The site on this bacterial LysR-family transcriptional regulator posed a mixed chemical problem: a strand rich in basic side chains lay beside a helix bearing both polar and nonpolar groups. A binder had to accommodate charge, backbone hydrogen bonds and hydrophobic surface together. All structures and binding effects described here came from computation rather than experiment.

Target sequence: MLSKKLPPLNSLVMFEAAARFRSFTIAAEELCVTQAAVSRQVRHLEDFLGNDLFVRTHRKLELTAIGTDYADRIREALIDISLATVDAGCTRQASRNRLRIVAGPCFSTFWLMPRLNRFQQLHPEIALSLTIDDHAEKCSASDYDLAFFYSTEPEGHSGWHRLFKERIFPVCSPGFLRRHGEILEVEQIWDYPLLMMENWVDNWETWETWARREGIEYRAPRSVLYLTEQTLIIEAAVRDCGIALAWDWHVQDLIREKKLVALYQPKSRRFGSFYLSESKMADSGLTRIFFSWVNDELAA

Starting minibinder (72 residues): GRRLVKREKRYISENIYAIIDLFKDDDYNNEYFLDVEIFDGDIEIGDINLFPFPESQIEYYYEKAKKFAERY

The predicted pose of the binder on its target:
Amino acid sequence: MLSKKLPPLNSLVMFEAAARFRSFTIAAEELCVTQAAVSRQVRHLEDFLGNDLFVRTHRKLELTAIGTDYADRIREALIDISLATVDAGCTRQASRNRLRIVAGPCFSTFWLMPRLNRFQQLHPEIALSLTIDDHAEKCSASDYDLAFFYSTEPEGHSGWHRLFKERIFPVCSPGFLRRHGEILEVEQIWDYPLLMMENWVDNWETWETWARREGIEYRAPRSVLYLTEQTLIIEAAVRDCGIALAWDWHVQDLIREKKLVALYQPKSRRFGSFYLSESKMADSGLTRIFFSWVNDELAA
Amino acid sequence: GRRLVKREKRYISENIYAIIDLFKDDDYNNEYFLDVEIFDGDIEIGDINLFPFPESQIEYYYEKAKKFAERY
């Protein structure tokens, strides 16, 4: 019988949160209870199991081997319960727990999408919608809850949070270098196939402005593939089609995965940055949950 | 406004170091945030800026900021 072998559900919820954050205090804040309540429920769970789930140290809360395995299994079970609960109430609950996100296509594709599954697992009760727009900062406050965008404007607007500064450098695939030869000096890039934006986006850097800013003599490239979307430029670079000029946060995962290599270490940067902002009309409880997740992903 | 509470310089390797700044925002819920900048000599090579978080989470995010810096 299920009831005979189940600990109290609250103890499982508090244990899972404490395990995820490695902190009773942070878990308590997440769950809107006291730290003492979290500690008591975890201790109750340990007594129920007859095993310790945590090893306490002066500096850090750590899981035991049993605690690690149990946390993983309980997290999966609680996710399933949460999904079933959302499904059972979906019509009205889904509309109230919606976050509308506007973001540029390249940031969405290469930064947000690879991480979004983790958000959905942590918060299955929150419905996300993502609208693609390179000028999210110009959207009406009623059309979104959160916006990711690039801007060269000084940070001084209410609700804008700078995530990171702009860094731009040429990248290509390892396969491209094998096919076309190694690039020993950055000035040689003009002799290789380049990928270019055909429709210049205002306030975005170009190959010529990049070269001037880095003190590199610009030369008309020998061969060019024109594309109208930065997302396609990055994808073409991954597929050996040429050298792309890219923002570091768009390509850092691709570089880590060895699908791209950086051809140059920038010696300067432009004034631009990537921002996240909250609409004045957004539900602050939901946006706070999302901000906490963004922080964890930025620092991962 | 925002005021600096703590600044730490940490060397990751001979020429690569991080500046980890903890700020307090006195105007908005008295929350804190972190700015991490990574340098190779005089050249900034990476950064992140974490959203404001409550005082109880300072140690948690400070440790994450150090791990971020160590990736360089």

In the starting model, the binder's fourth strand ran along target residues H161 to R167, and its helix lay against the target helix carrying S292, D296 and A299. This design was the first baseline. All replacements refer to the binder.

## Mutant 1: E44Y/G46Y/N49Q

In the fourth strand, E44 formed salt bridges with target K165 and R167, G46 grazed R167, and N49 contacted H161, R162 and L163. Set against the baseline, the mutant's predicted binding was far inferior. Y44 still touched target R167, Y46 reached F164, and Q49 kept backbone pairing with L163, but the salt bridges and the backbone bonds to R167 and H161 disappeared. Removing an acid from this basic patch was a plausible, though not isolated, cause.

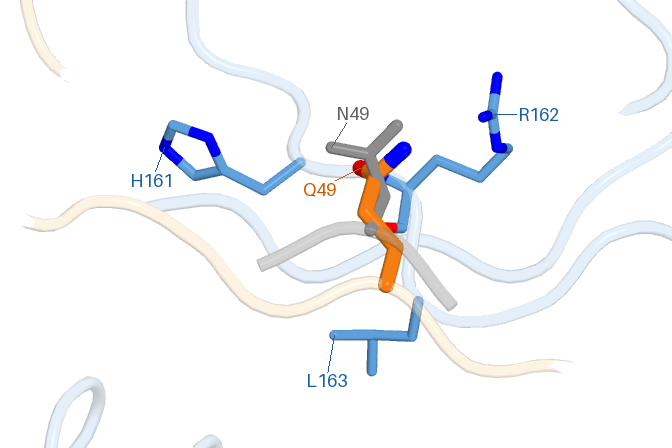
Binder N49Q near target H161, R162 and L163, with the old side chain gray, the new one orange and target residues blue. These views use one predicted model apiece and draw its polar contacts as dashes; the description keeps to bonds found in a majority of the models.

## Mutant 2: N29T/I48T

Loop residue N29 had no lasting target contact, while strand residue I48 rested against target W249, L298 and A299. Put simply, the pair was predicted to make the binder stick less tightly. T29 stayed free, T48 only brushed target L163 and L298, and backbone bonds from binder E44 and N49 were lost. Threonine was probably too small and polar for this hydrophobic patch.

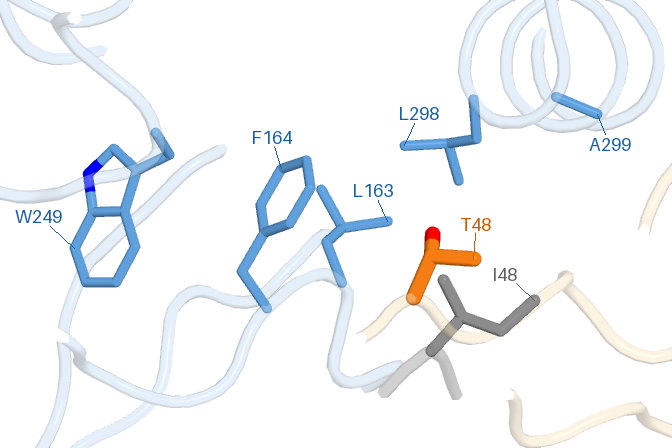
Binder I48T with target L163, F164, W249, L298 and A299.

## Mutant 3: F51H/E59V/K67R

Strand residue F51 lay against target H161, L276 and F291; in the helix, E59 grazed target R59 and K67 had no steady partner. In the computational screen, these replacements left binding about unchanged. H51 lost target L276 but kept the other ring contacts and the backbone bonds to H161 and N295, suggesting that phenylalanine was dispensable. Neither V59 nor R67 engaged the target.

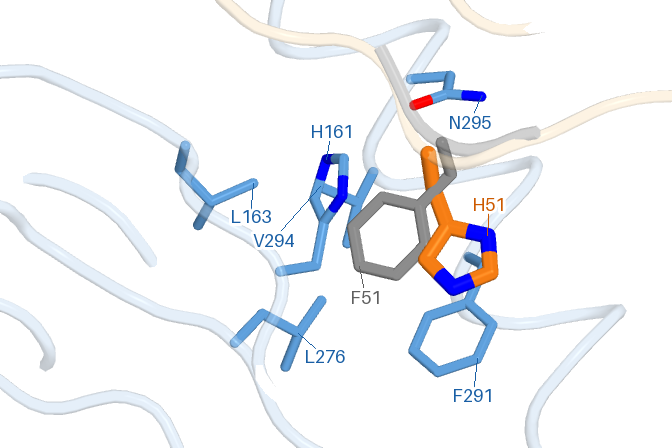
Binder F51H with target H161, L163, L276, F291, V294 and N295.

## Mutant 4: K64Y/R71I

On the binder helix, K64 lay against target D296 and A299, while R71 hydrogen-bonded to the A300 backbone close to the like-charged R256. The predicted outcome was a large loss of binding. The mutant could not be placed reliably, so its contacts were unknown. Both replacements removed positive charge near the target's acidic D296 and chain end, a possible explanation.

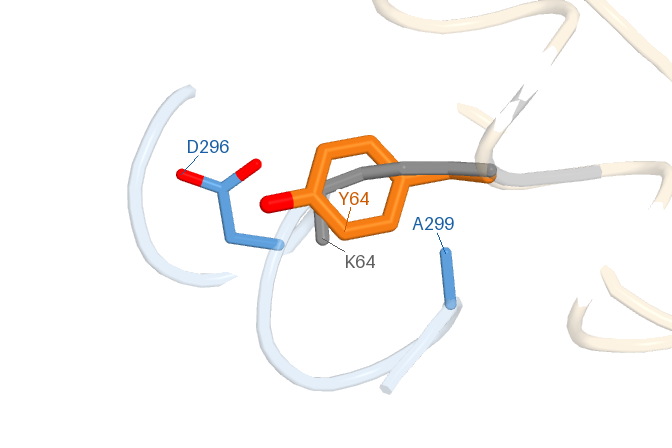
Binder K64Y, overlaid on the earlier design's pose, with target D296 and A299.

## Mutant 5: I45V/D47R/Y61F

Strand residue I45 brushed target R167 and Q265. D47 touched F164, bonded to the K165 backbone and formed a salt bridge with R167, while helix residue Y61 bonded to S292 and touched N295. According to the structural model, the replacements greatly decreased binding. No trustworthy pose emerged. Arginine at 47 could have been repelled by the basic strand, and phenylalanine at 61 lacked the hydrogen-bonding hydroxyl.

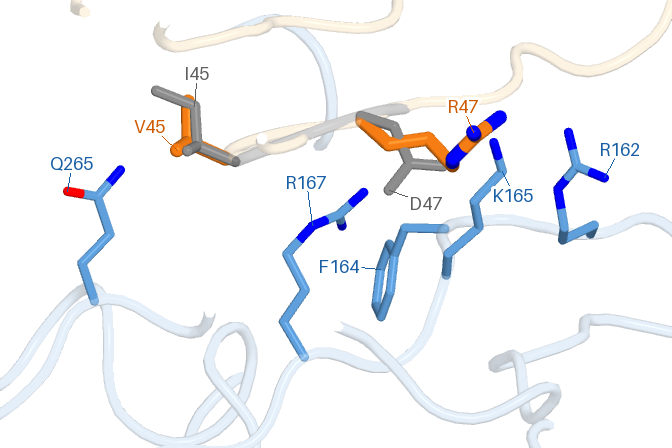
Binder D47R and I45V, overlaid on the earlier design's pose, with target R162, F164, K165, R167 and Q265.

## Mutant 6: D47E/L50F

D47 paired with target R167, and L50, further along the strand, rested on N295 and L298. Compared with the baseline, predicted binding was inferior. E47 kept its contacts with target F164 and K165 but lost the salt bridge, and F50 exchanged L298 for A299. Binder F33 and P52 gained contact with target H161, yet N49 lost its backbone bonds. The larger side chains may have disturbed the strand pairing.

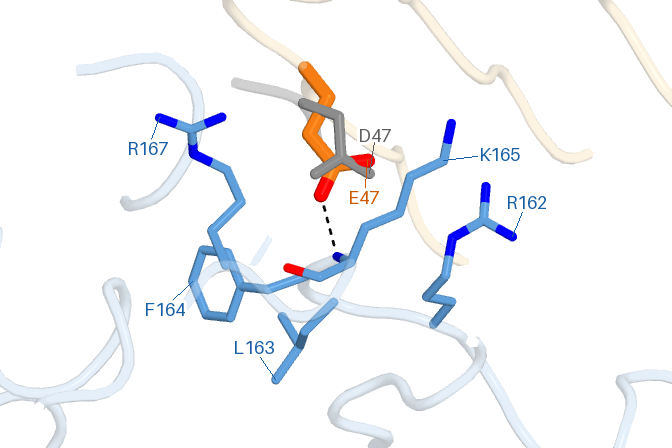
Binder D47E with target R162, L163, F164, K165 and R167.

## Mutant 7: D47F/Q57E/E59L

Alongside D47, this mutant altered helix residues Q57, which touched target I26 and bonded to target E29, and E59, which grazed target R59. In short, the binder was expected to hold less tightly. F47 lay against target R162, F164 and K165 without aspartate's polar bonds, and binder N49 lost its pairing with L163. Neither E57 nor L59 held a contact. Hydrophobic bulk apparently could not substitute at 47, although repulsion between binder E57 and target E29 might also have contributed.

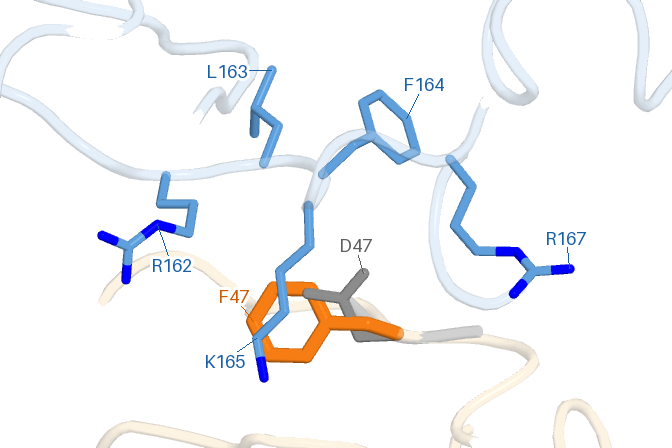
Binder D47F with target R162, L163, F164, K165 and R167.

## Mutant 8: F33H/N49S

F33, in the third strand, had no persistent partner; N49 touched target R162 and made backbone bonds to H161 and L163. The screen predicted stronger binding, and this mutant became the baseline. S49 preserved those backbone bonds and added a hydrogen bond to target R162, while H33 remained unengaged. A short hydroxyl side chain may have suited the paired strands, although its effect was not separated from F33H.

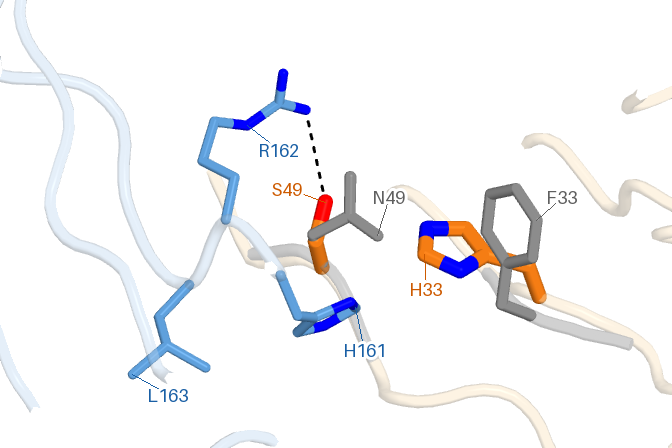
Binder N49S and F33H with target H161, R162 and L163.

## Mutant 9: G46S/F51I

G46 skimmed target R167, and F51 now contacted H161, L163, L276 and F291. The computed outcome was a gain in binding, and both replacements were carried forward. S46 still only skimmed R167. I51 lost target L276 and the backbone bond to H161 but reached V294, while binder I45, S49 and F68 gained contacts with target Q265, L163 and A299, respectively. Both replacements favor strand conformations, which may have helped seat this edge.

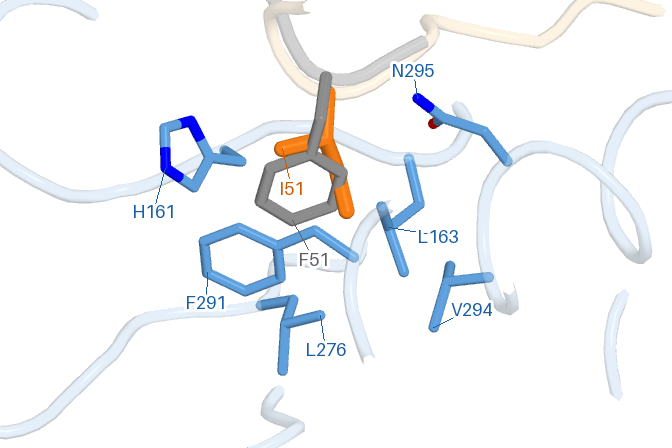
Binder F51I with target H161, L163, L276, F291, V294 and N295.

## Mutant 10: E31R/L50F/F68M

E31, in the third strand, formed a salt bridge with target R288; L50 touched N295 and L298, and helix residue F68 touched A299. The model indicated decreased binding. M68 kept its contact, R31 lost the bridge, and F50 again traded L298 for A299. Binder D47 gained a bridge to target K165, but E44 lost its bridge to R167. Charge reversal opposite R288 was a likely cost, and L50F had now appeared in two unfavorable combinations.

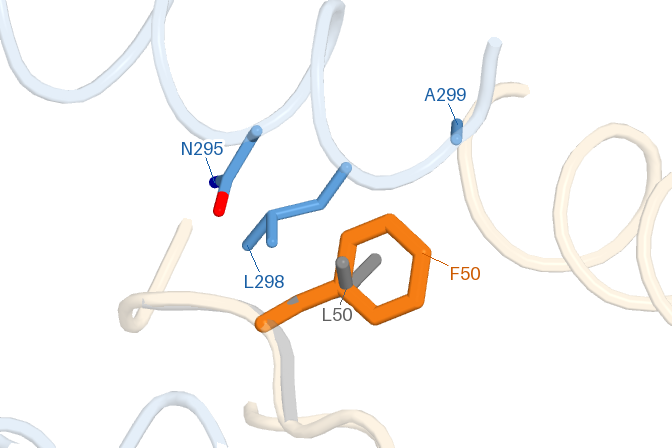
Binder L50F, with the old binder overlaid on the new pose, near target N295, L298 and A299.

## Mutant 11: K9R/P54K

Neither K9, in the first strand, nor loop residue P54 made a sustained target contact. Predicted binding was essentially indistinguishable from the baseline, which was retained. The new side chains also found no partners, consistent with positions outside the interface.

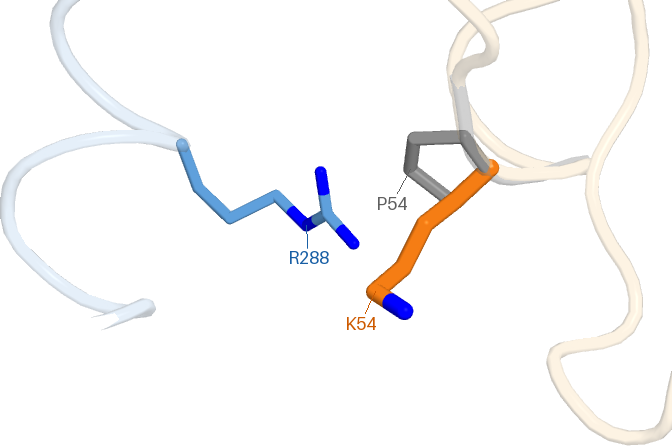
Binder P54K with target R288.

## Mutant 12: P52A/F68W/R71K

Strand residue P52 touched target H161, F68 touched A299, and R71 bonded to the A300 backbone near R256. Put simply, the mutant was predicted to stick more tightly, and it became the baseline. A52 contacted target F291, W68 stayed on A299, and K71 kept the A300 bond without the close approach to R256. Binder I45 gained a backbone bond to target R167, although S49's bond to R162 and I51's contact with V294 lapsed. Reduced repulsion or a strand freed of proline could have explained the gain.

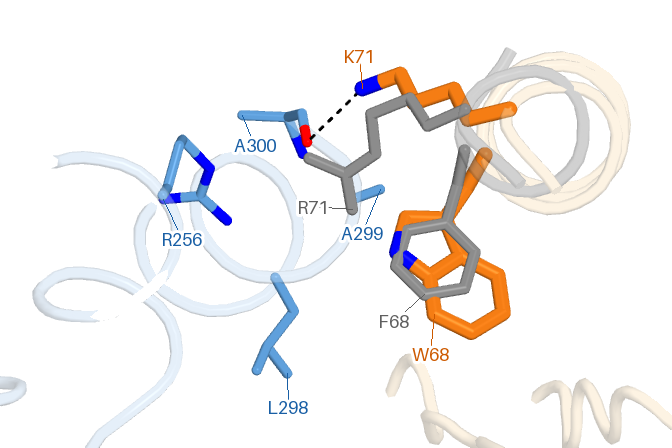
Binder F68W and R71K with target R256, L298, A299 and A300.

## Mutant 13: N29D/F53Y

Loop residue N29 now grazed target R288, and strand residue F53 grazed N295. The screen predicted weaker binding. D29 found no partner, and Y53 remained peripheral. Binder E63 gained a salt bridge to target K60, whereas E31's close fit against R288 and I45's backbone bond to R167 were lost. Contacts at the replaced positions did not explain the decline.

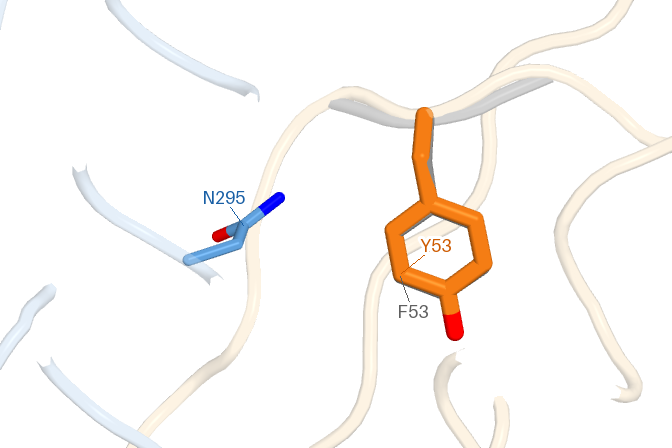
Binder F53Y, with the old binder overlaid on the new pose, near target N295.

## Mutant 14: I45V/S46T

In the fourth strand, I45 made a backbone bond to target R167, which S46 touched lightly. The computed outcome was no real change in binding, so the baseline stood. V45 and T46 only brushed the target, and the bonds from binder positions 45 and 71 were lost. This tolerance suggested that I45V was not the main liability in mutant 5.

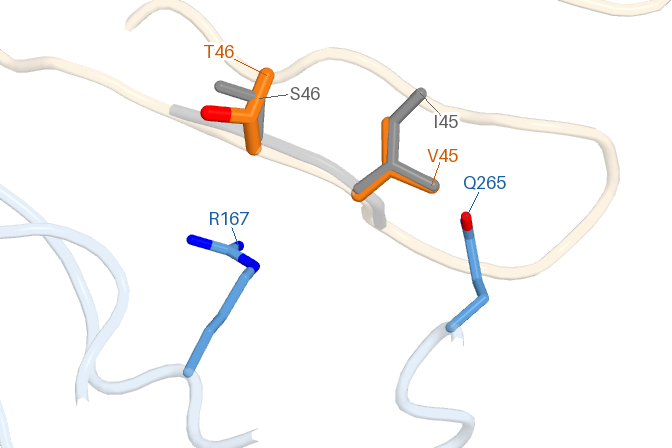
Binder I45V and S46T, with the old binder overlaid on the new pose, near target R167 and Q265.

## Final design and site preferences

Mutant 12 was the best design overall, carrying F33H/G46S/N49S/F51I/P52A/F68W/R71K. Its predicted binding was far better than that of the start, and its interface was modelled with confidence.

Final sequence: GRRLVKREKRYISENIYAIIDLFKDDDYNNEYHLDVEIFDGDIEISDISLIAFPESQIEYYYEKAKKWAEKY

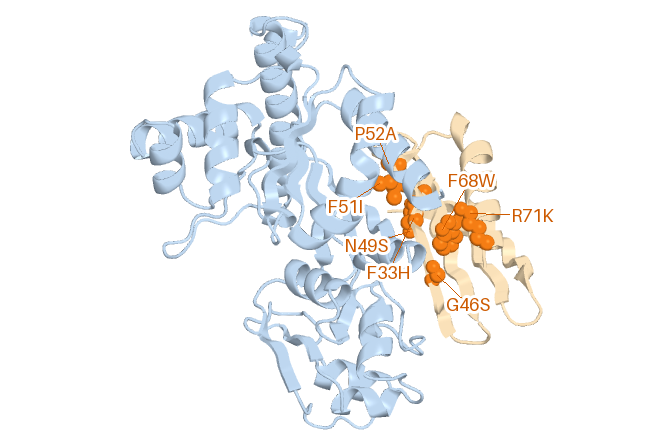
The final complex, with the target pale blue, the binder pale orange and side chains differing from the start as orange spheres.

Since replacements were always combined, individual preferences remained inferences. The predictions favored a binder strand paired with the target's basic strand and flanked by acids: binder E44 and D47 facing target K165 and R167, with E31, D35 and E37 meeting R288, R162 and K165, respectively. They also favored a small polar residue at binder position 49, aliphatic side chains at 48, 50 and 51, and alanine at 52, the last four meeting the target helix from F291 to A299. On the binder helix, the favored arrangement had Y60 and Y61 bonding to target D296 and S292, K64 pairing with D296, W68 covering A299 and K71 reaching A300.

The predictions disfavored combinations that removed the acid at binder position 31 or 44, replaced D47 even with glutamate, put threonine at 48 or phenylalanine at 50, or removed the positive charges at 64 and 71 together.